# Mutating a minibinder against a Bacillales HAD domain

The target is a HAD domain-containing protein from Bacillales: MTYTGDTRIIFLDIDGVLNTDRSVRMNHDGDRLDFDRDALEQLTRIVNETGAKIVITSTWRIHREHGGFLWAELLRNLSKAGLEDSILDITPVLDDALRTADRWKEIADWLKHDEHNIYSYVILDDEWQMGELNDRFLRCPSYSGITSEIAGRAIRLLHTSIRS

The starting binder is a helical protein of 84 residues: MSIEELIEKGKSLVKKLVENGKFKGKKALKVATEFIALAEDFPPEVQKQLAKEFIAEVLGNDLTEEEIVEKFIKVFEKARIILN

Computed backbone of the complex, before any changes:
Amino acid sequence: MTYTGDTRIIFLDIDGVLNTDRSVRMNHDGDRLDFDRDALEQLTRIVNETGAKIVITSTWRIHREHGGFLWAELLRNLSKAGLEDSILDITPVLDDALRTADRWKEIADWLKHDEHNIYSYVILDDEWQMGELNDRFLRCPSYSGITSEIAGRAIRLLHTSIRS
Amino acid sequence: MSIEELIEKGKSLVKKLVENGKFKGKKALKVATEFIALAEDFPPEVQKQLAKEFIAEVLGNDLTEEEIVEKFIKVFEKARIILN
């Protein structure tokens, strides 16, 4: 099934974006890996205001094929925010032995080989830079992840076509 | 594969990742996630406990690569105790 129309994409990291230093400190005694509530709320806001689909870039995606623990925990957290149906895909794992590939190269590979008509995208990550994709990168503070300011900037970027 | 074999595999992979600079410049939480991902072959209840312990070990700390490796090995040893 091919996608039609103009697609907006959020390339989403997890650690330092949704699984934040703040939430880890608050939840360290629990049995589950609960994401930062405020950051999840901001991601939900971005999705609701733009209709963007989510492509996961994090190490949390590595074992999706057989439902590994990290993938299951990711799904549980996004489901709590009502976002489970917004997950479109994951980026390819370009270094299957040691997972040392640059994050932006995995994203670029996804963009090159995808069948979607991509109108716009944004990258949410706590890294310092995204190489050739820096124009679409919004760096999250690792402590709090997606802030209301970052969400506002993401919404504006997602309404700005990559073709202009 | 036994729990002991999984622990030895995990220790070997950690040493290899350090040798390749995998953790250089990485934030502690991202390193913990990489170690949880390495434990994928462990039983689900072991993975859950390892995740809890890895996160606890990196909480509030600026750690060198050597300190992270030592804490990671400690968590694997605790997994052996927890499962027994």

The site on the target mixes charged and hydrophobic surfaces. D15, D21, D126 and E127 form an acidic patch, while W60, L70, F69 and L33 offer nonpolar packing. The starting binder lays helix 2 across both, with helix 1 by target L98 and R99 and helix 3 by target V24 and F69.

Every structure and outcome here comes from computer prediction, and nothing was measured. Each candidate is built on and compared with the best design so far, called the template. Mutations always refer to the binder.

## T33Q + K52Y

T33, on helix 2, hydrogen-bonds to target D15 and packs against T59 and W60. K52, on helix 3, forms a salt bridge with target D31. Replacing both is predicted to diminish binding sharply, and no reliable pose emerges. Glutamine may be too long and polar for its niche, and tyrosine cannot keep the salt bridge; either could be responsible.

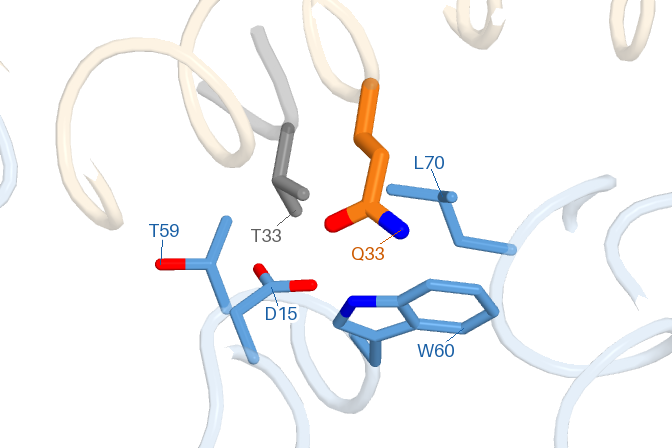
T33Q overlaid on the template's pose near target D15, T59, W60 and L70, with the old side chain gray, the new one orange and target residues blue. Throughout, dashed lines are the polar contacts of just the one model drawn; the text follows the consensus of the predictions, so the two can differ.

## T33D + E34Q

T33 changes again, alongside E34, which hydrogen-bonds to target T59 and pairs with R99. This candidate is predicted to diminish binding greatly, leaving its placement uncertain. Aspartate would put a negative charge beside target D15, while glutamine gives up the charge that attracts R99.

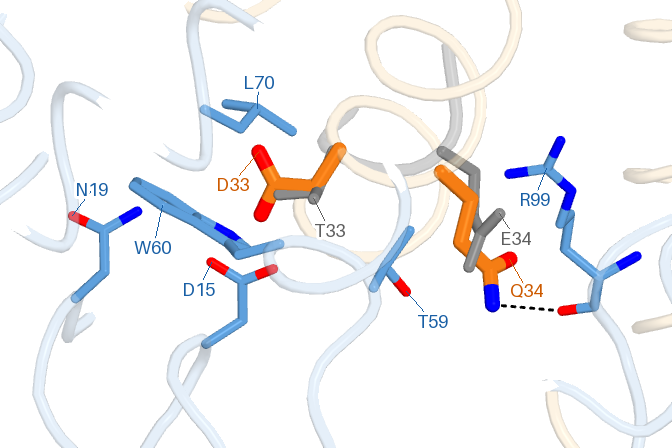
T33D + E34Q with target D15, T59, W60 and R99.

## K30Y + L38D

On helix 2, K30 makes salt bridges with target D13 and D126, and L38 only grazes target R99. A steep drop in binding is predicted, again without a trustworthy pose. A bulky ring may fit poorly among the acids, or aspartate may destabilize the helix.

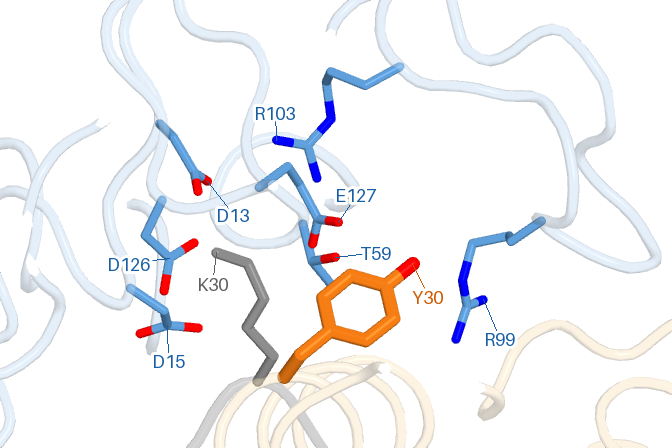
K30Y among target D13, D15, D126 and E127.

## G21A + L29R

G21, on helix 1, has no lasting contact with the target. L29, on helix 2, rests against target D15 and V24. Together the mutations are predicted to boost binding, and this candidate becomes the template.

The binder shifts, and R29 packs against target N19 and forms a salt bridge with D21. Binder K27 switches from target D126 to D21, and binder K30 gains target E127. A positive charge plausibly suits this acidic patch better than leucine does. A21 still makes no steady contact, but it may stabilize its helix and share the credit.

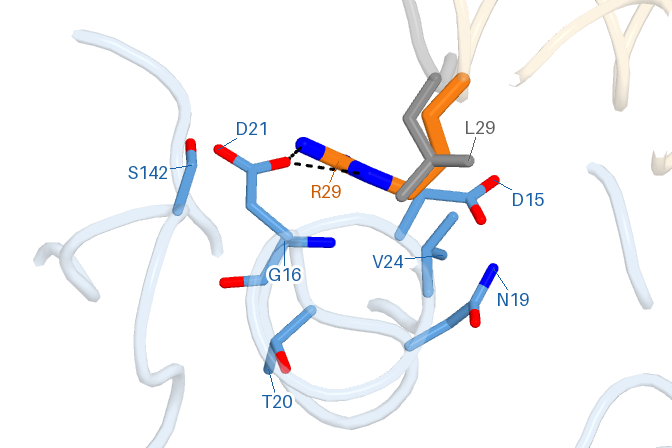
L29R beside target D15, N19, D21 and V24.

## K27M + R29Y

Both R29 and the loop residue K27 form salt bridges with target D21. Exchanging them is predicted to diminish binding substantially. In a shifted pose, M27 finds no steady partner, though Y29 hydrogen-bonds to target D21 and the G16 backbone. Those neutral bonds apparently cannot replace the lost charge pairing.

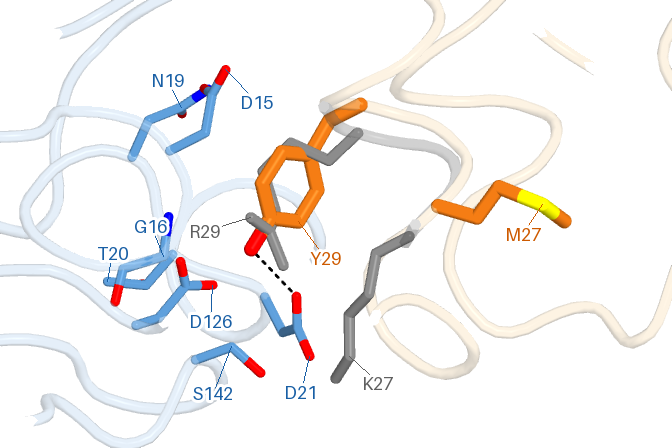
K27M + R29Y around target D15, G16 and D21.

## F72M + A79Y

These positions lie on helix 4, where F72 packs against target V24 and L33, and A79 against target F69. Predicted binding falls a long way. Neither new residue holds a contact, and the binder moves so that helix 3 meets target F69. Tyrosine may be too large for the space alanine occupied.

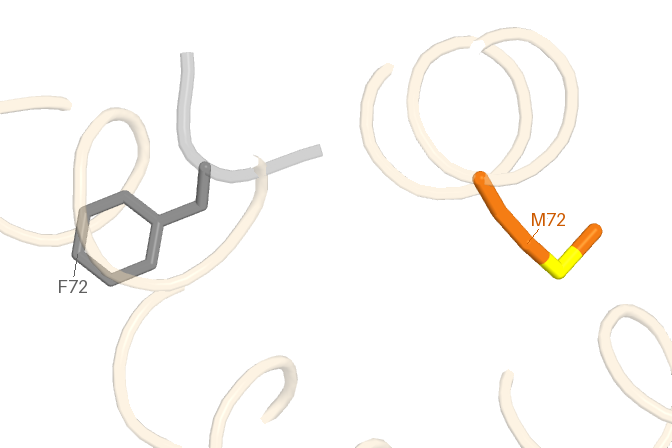
F72M, with the old binder overlaid on the new pose and no target residue near enough to draw.

## R29K + A37P

R29 pairs with target D21. A37, within helix 2, touches target I62 and makes a backbone hydrogen bond to H63. The pair is predicted to diminish binding severely, and no dependable pose is found. Lysine keeps the charge, so proline is the likelier cause: it lacks a backbone NH and tends to break helices.

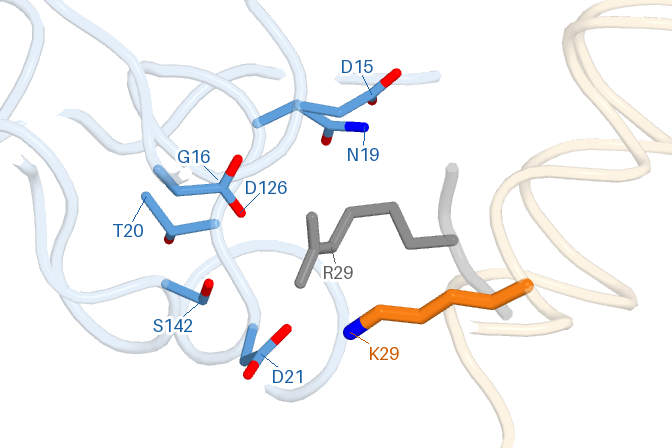
R29K overlaid on the template's pose near target N19 and D21.

## L38F + E40K

L38 sits at the fringe by target R99. E40, also on helix 2, lies against target H63, G68 and F69 and hydrogen-bonds to the F69 backbone. The prediction is for much weaker binding. F38 stays peripheral, K40 just brushes H63, and binder F72 loses its packing. The charge reversal looks the more likely cause, since lysine cannot accept a hydrogen bond as glutamate does.

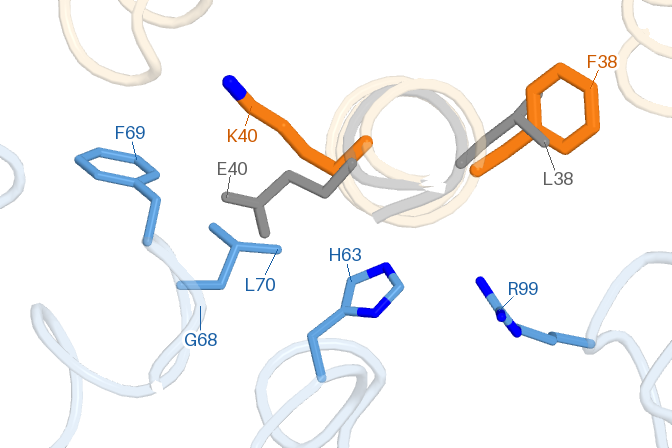
L38F + E40K with target H63, G68, F69 and R99.

## T33I + F76A

In this template, T33 hydrogen-bonds to target D15 and packs against it, T59, W60 and L70. F76, on helix 4, touches target F69. Predicted binding is essentially unchanged, so the template stays. I33 keeps the packing without the hydrogen bond, and A76 still reaches F69. Isoleucine branches like threonine, which suggests that shape matters more than a polar group at 33.

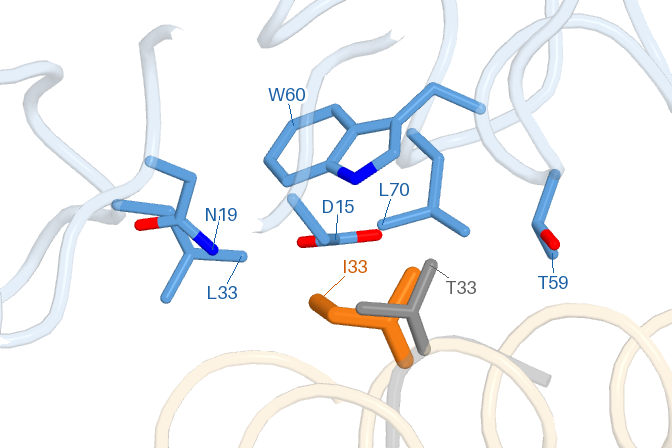
T33I against target D15, T59, W60 and L70.

## K30R + I68V

K30 forms salt bridges with target D13, D126 and E127, while I68, on helix 4, touches target V24. These conservative swaps make little difference to predicted binding, and neither is kept. R30 retains D13 and D126 but loses E127 and approaches the like charge of target R103. V68 preserves the V24 contact.

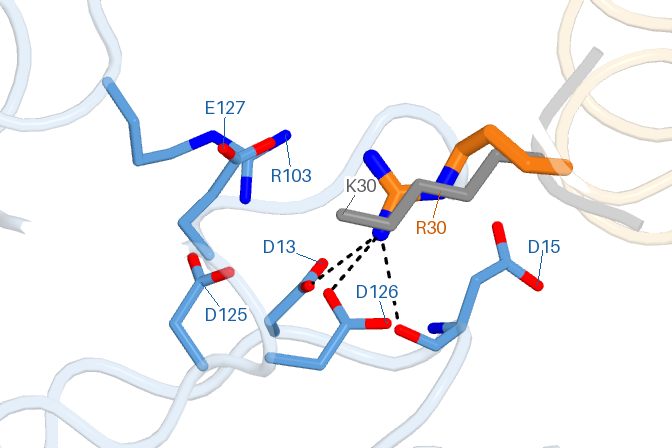
R30, from K30R, near target D13, R103, D126 and E127.

## K27L + K71M

K27 pairs with target D21, and K71, on helix 4, hydrogen-bonds to the backbone of target N27. Making both hydrophobic is predicted to diminish binding heavily. Each replacement merely skims the target, and binder I68 and F72 lose their packing. Neither side chain can supply lysine's polar bonds. Both candidates lacking K27 fare badly, although each carries another mutation.

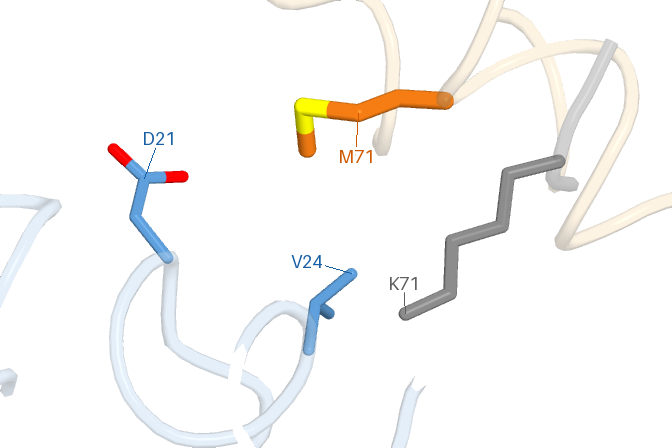
K71M near target D21 and V24, with the old binder overlaid on the new pose.

## K30Q + F72M

This candidate neutralizes K30 in the acidic patch and again replaces F72, which packs on target V24 and L33. Binding is predicted to hold about level, and the template stands. Q30 has only faint contact with target D15 and E127, while M72 keeps L33. The salt bridges at 30 therefore seem dispensable. Tolerance of F72M here also points to A79Y as the cause of that earlier loss.

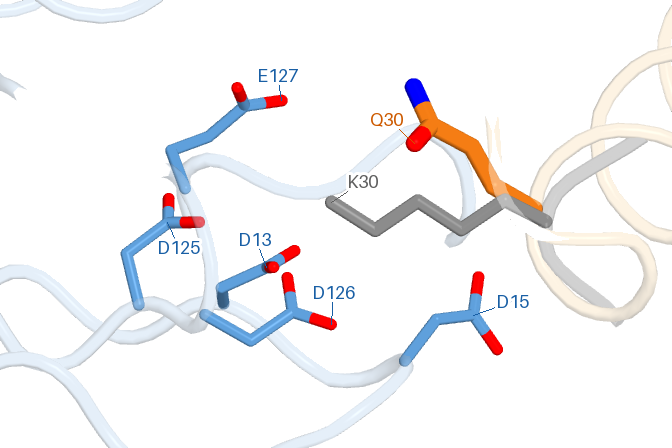
K30Q among target D13, D15, D126 and E127.

## R29Q + I36Y

R29 forms its salt bridge with target D21, and I36, on helix 2, packs against target F69 and L70. The combination is predicted to diminish binding. Q29 offers D21 only a neutral hydrogen bond. Y36 extends to target L33, while binder F76 loses F69. Weaker charge pairing, crowding by the ring, or both could explain the decline.

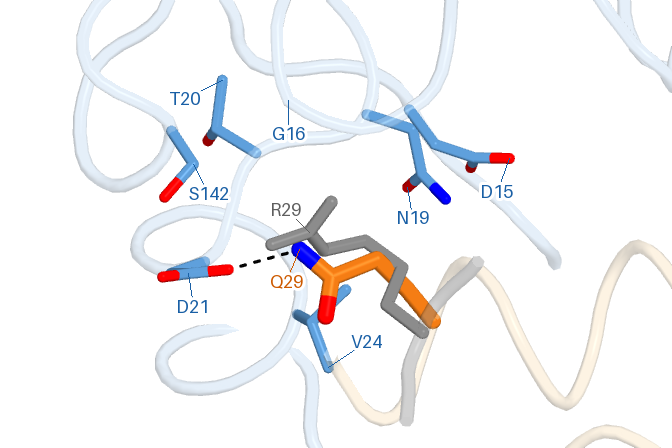
R29Q with target D15, N19 and D21.

## K71R + F76V

On helix 4, K71 bonds to the backbone of target N27 and F76 touches target F69. No clear change in binding is predicted, so neither mutation goes forward. R71 rests on target H28 and V76 reaches target L33 and F69, while binder K27 trades target D21 for D126. The contacts appear to rearrange without net benefit.

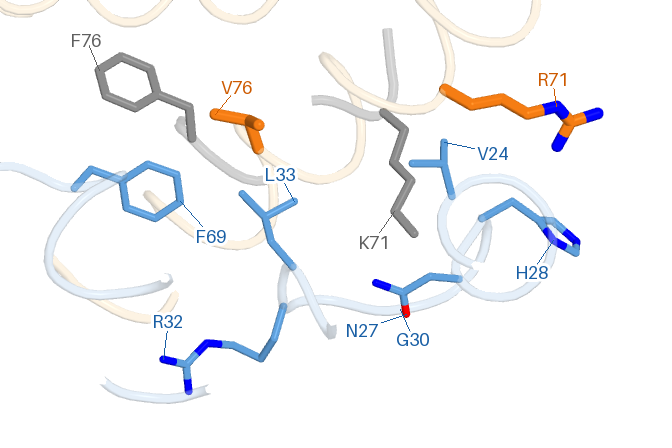
K71R + F76V with target N27, H28, L33 and F69.

## A37L + F76V

A37 lies close against target I62 and H63, and F76 against target F69. This pairing is predicted to diminish binding by a wide margin. L37 adds contacts with target T59 and L70, but V76 no longer holds any, and other helix 4 contacts disappear. Since F76V was tolerated before, leucine is the main suspect, perhaps wedging the surfaces apart.

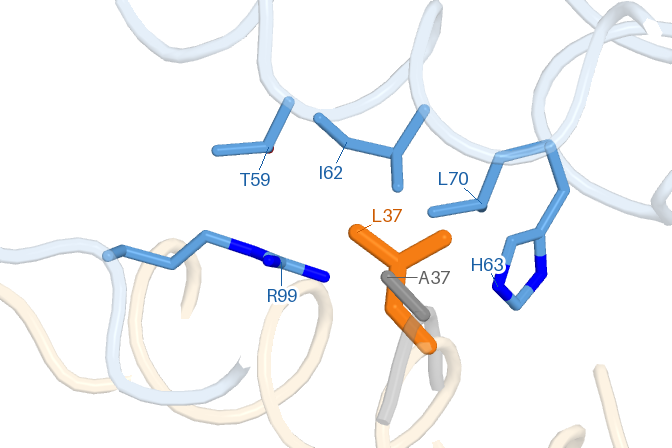
A37L against target T59, I62, H63 and L70.

## T33I + I36L

T33 sits among target D15, T59, W60 and L70. One helical turn along, I36 packs on target F69 and L70. Changing them together is predicted to boost binding, making this the new template.

I33 keeps threonine's packing partners, and L36 touches only L70. Binder I68 and F72 lose their packing, but K71 and K74 gain hydrogen bonds to the backbone of target R32 and D29, respectively. T33I brought no gain alongside F76A, so I36L or the combination may be what lets helix 4 settle against that loop.

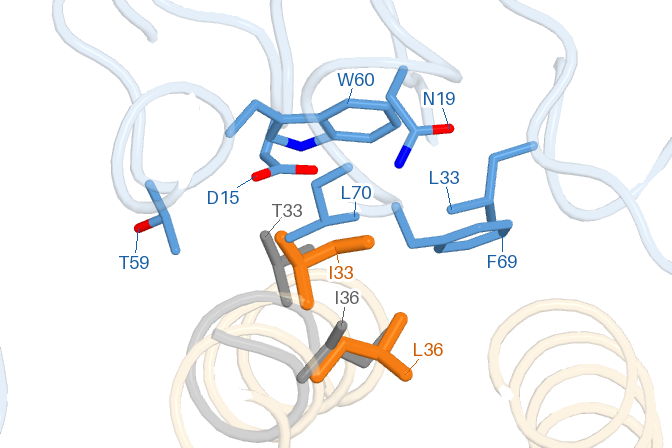
T33I + I36L with target T59, W60, F69 and L70.

## K74I + E77S

On helix 4, K74 bonds to the backbone of target D29 and packs against D31, whereas E77 has no regular partner. The model predicts diminished binding. I74 touches target N27 and S77 grazes target D31, while binder K71 loses backbone bonds to target N27 and G30. Isoleucine cannot replace lysine's hydrogen bond, which probably loosens the hold on this loop.

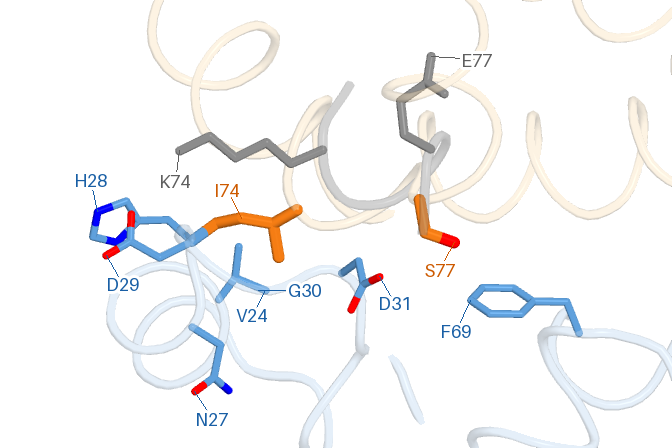
K74I + E77S near target N27, D29, G30 and D31, with the old binder overlaid on the new pose.

## E67D + I82T

Toward opposite ends of helix 4, E67 hydrogen-bonds to target H28 and I82 touches target F69. Predicted binding stays much the same, and the template is retained. The shorter D67 still reaches H28. T82 loses its contact, suggesting that this outer packing contributes little.

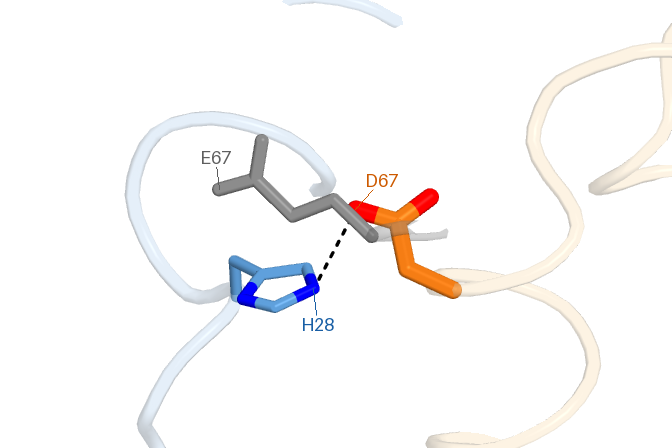
E67D beside target H28.

## The final design

The best design overall carries G21A + L29R + T33I + I36L: MSIEELIEKGKSLVKKLVENAKFKGKKARKVAIEFLALAEDFPPEVQKQLAKEFIAEVLGNDLTEEEIVEKFIKVFEKARIILN

It is predicted to bind far better than the starting design, with a confidently modelled interface formed mainly by helices 2 and 4.

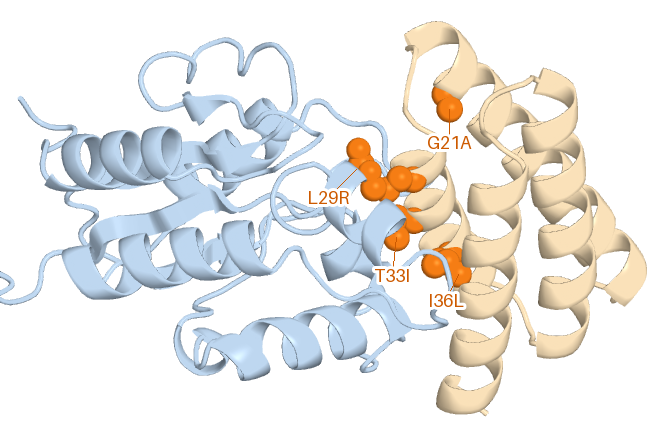
The final complex, with the target pale blue, the binder pale orange and the mutated side chains as orange spheres.

## What this target wants

Because the mutations come in pairs, preferences at single positions are inferences. At the acidic patch, the predictions favor positive side chains at binder positions 27 and 29, with lysine and arginine pairing with target D21. Position 30 is more forgiving, accepting lysine, arginine or glutamine.

Along helix 2, they favor a branched residue at 33 against target W60 and L70, best as isoleucine combined with leucine at 36. Position 37 appears to need a small residue such as alanine, and 40 a glutamate beside target H63.

On helix 4, they favor side chains that donate hydrogen bonds at 71 and 74, where lysines reach the backbone of target N27 to R32. A small residue at 79 suits target F69, while 67, 68, 72, 76 and 82 tolerate some variation.

The predictions argue against hydrophobic replacements at binder positions 27, 71 and 74, glutamine or aspartate at 33, proline at 37, bulk at 37 or 79, and charge reversal at 40.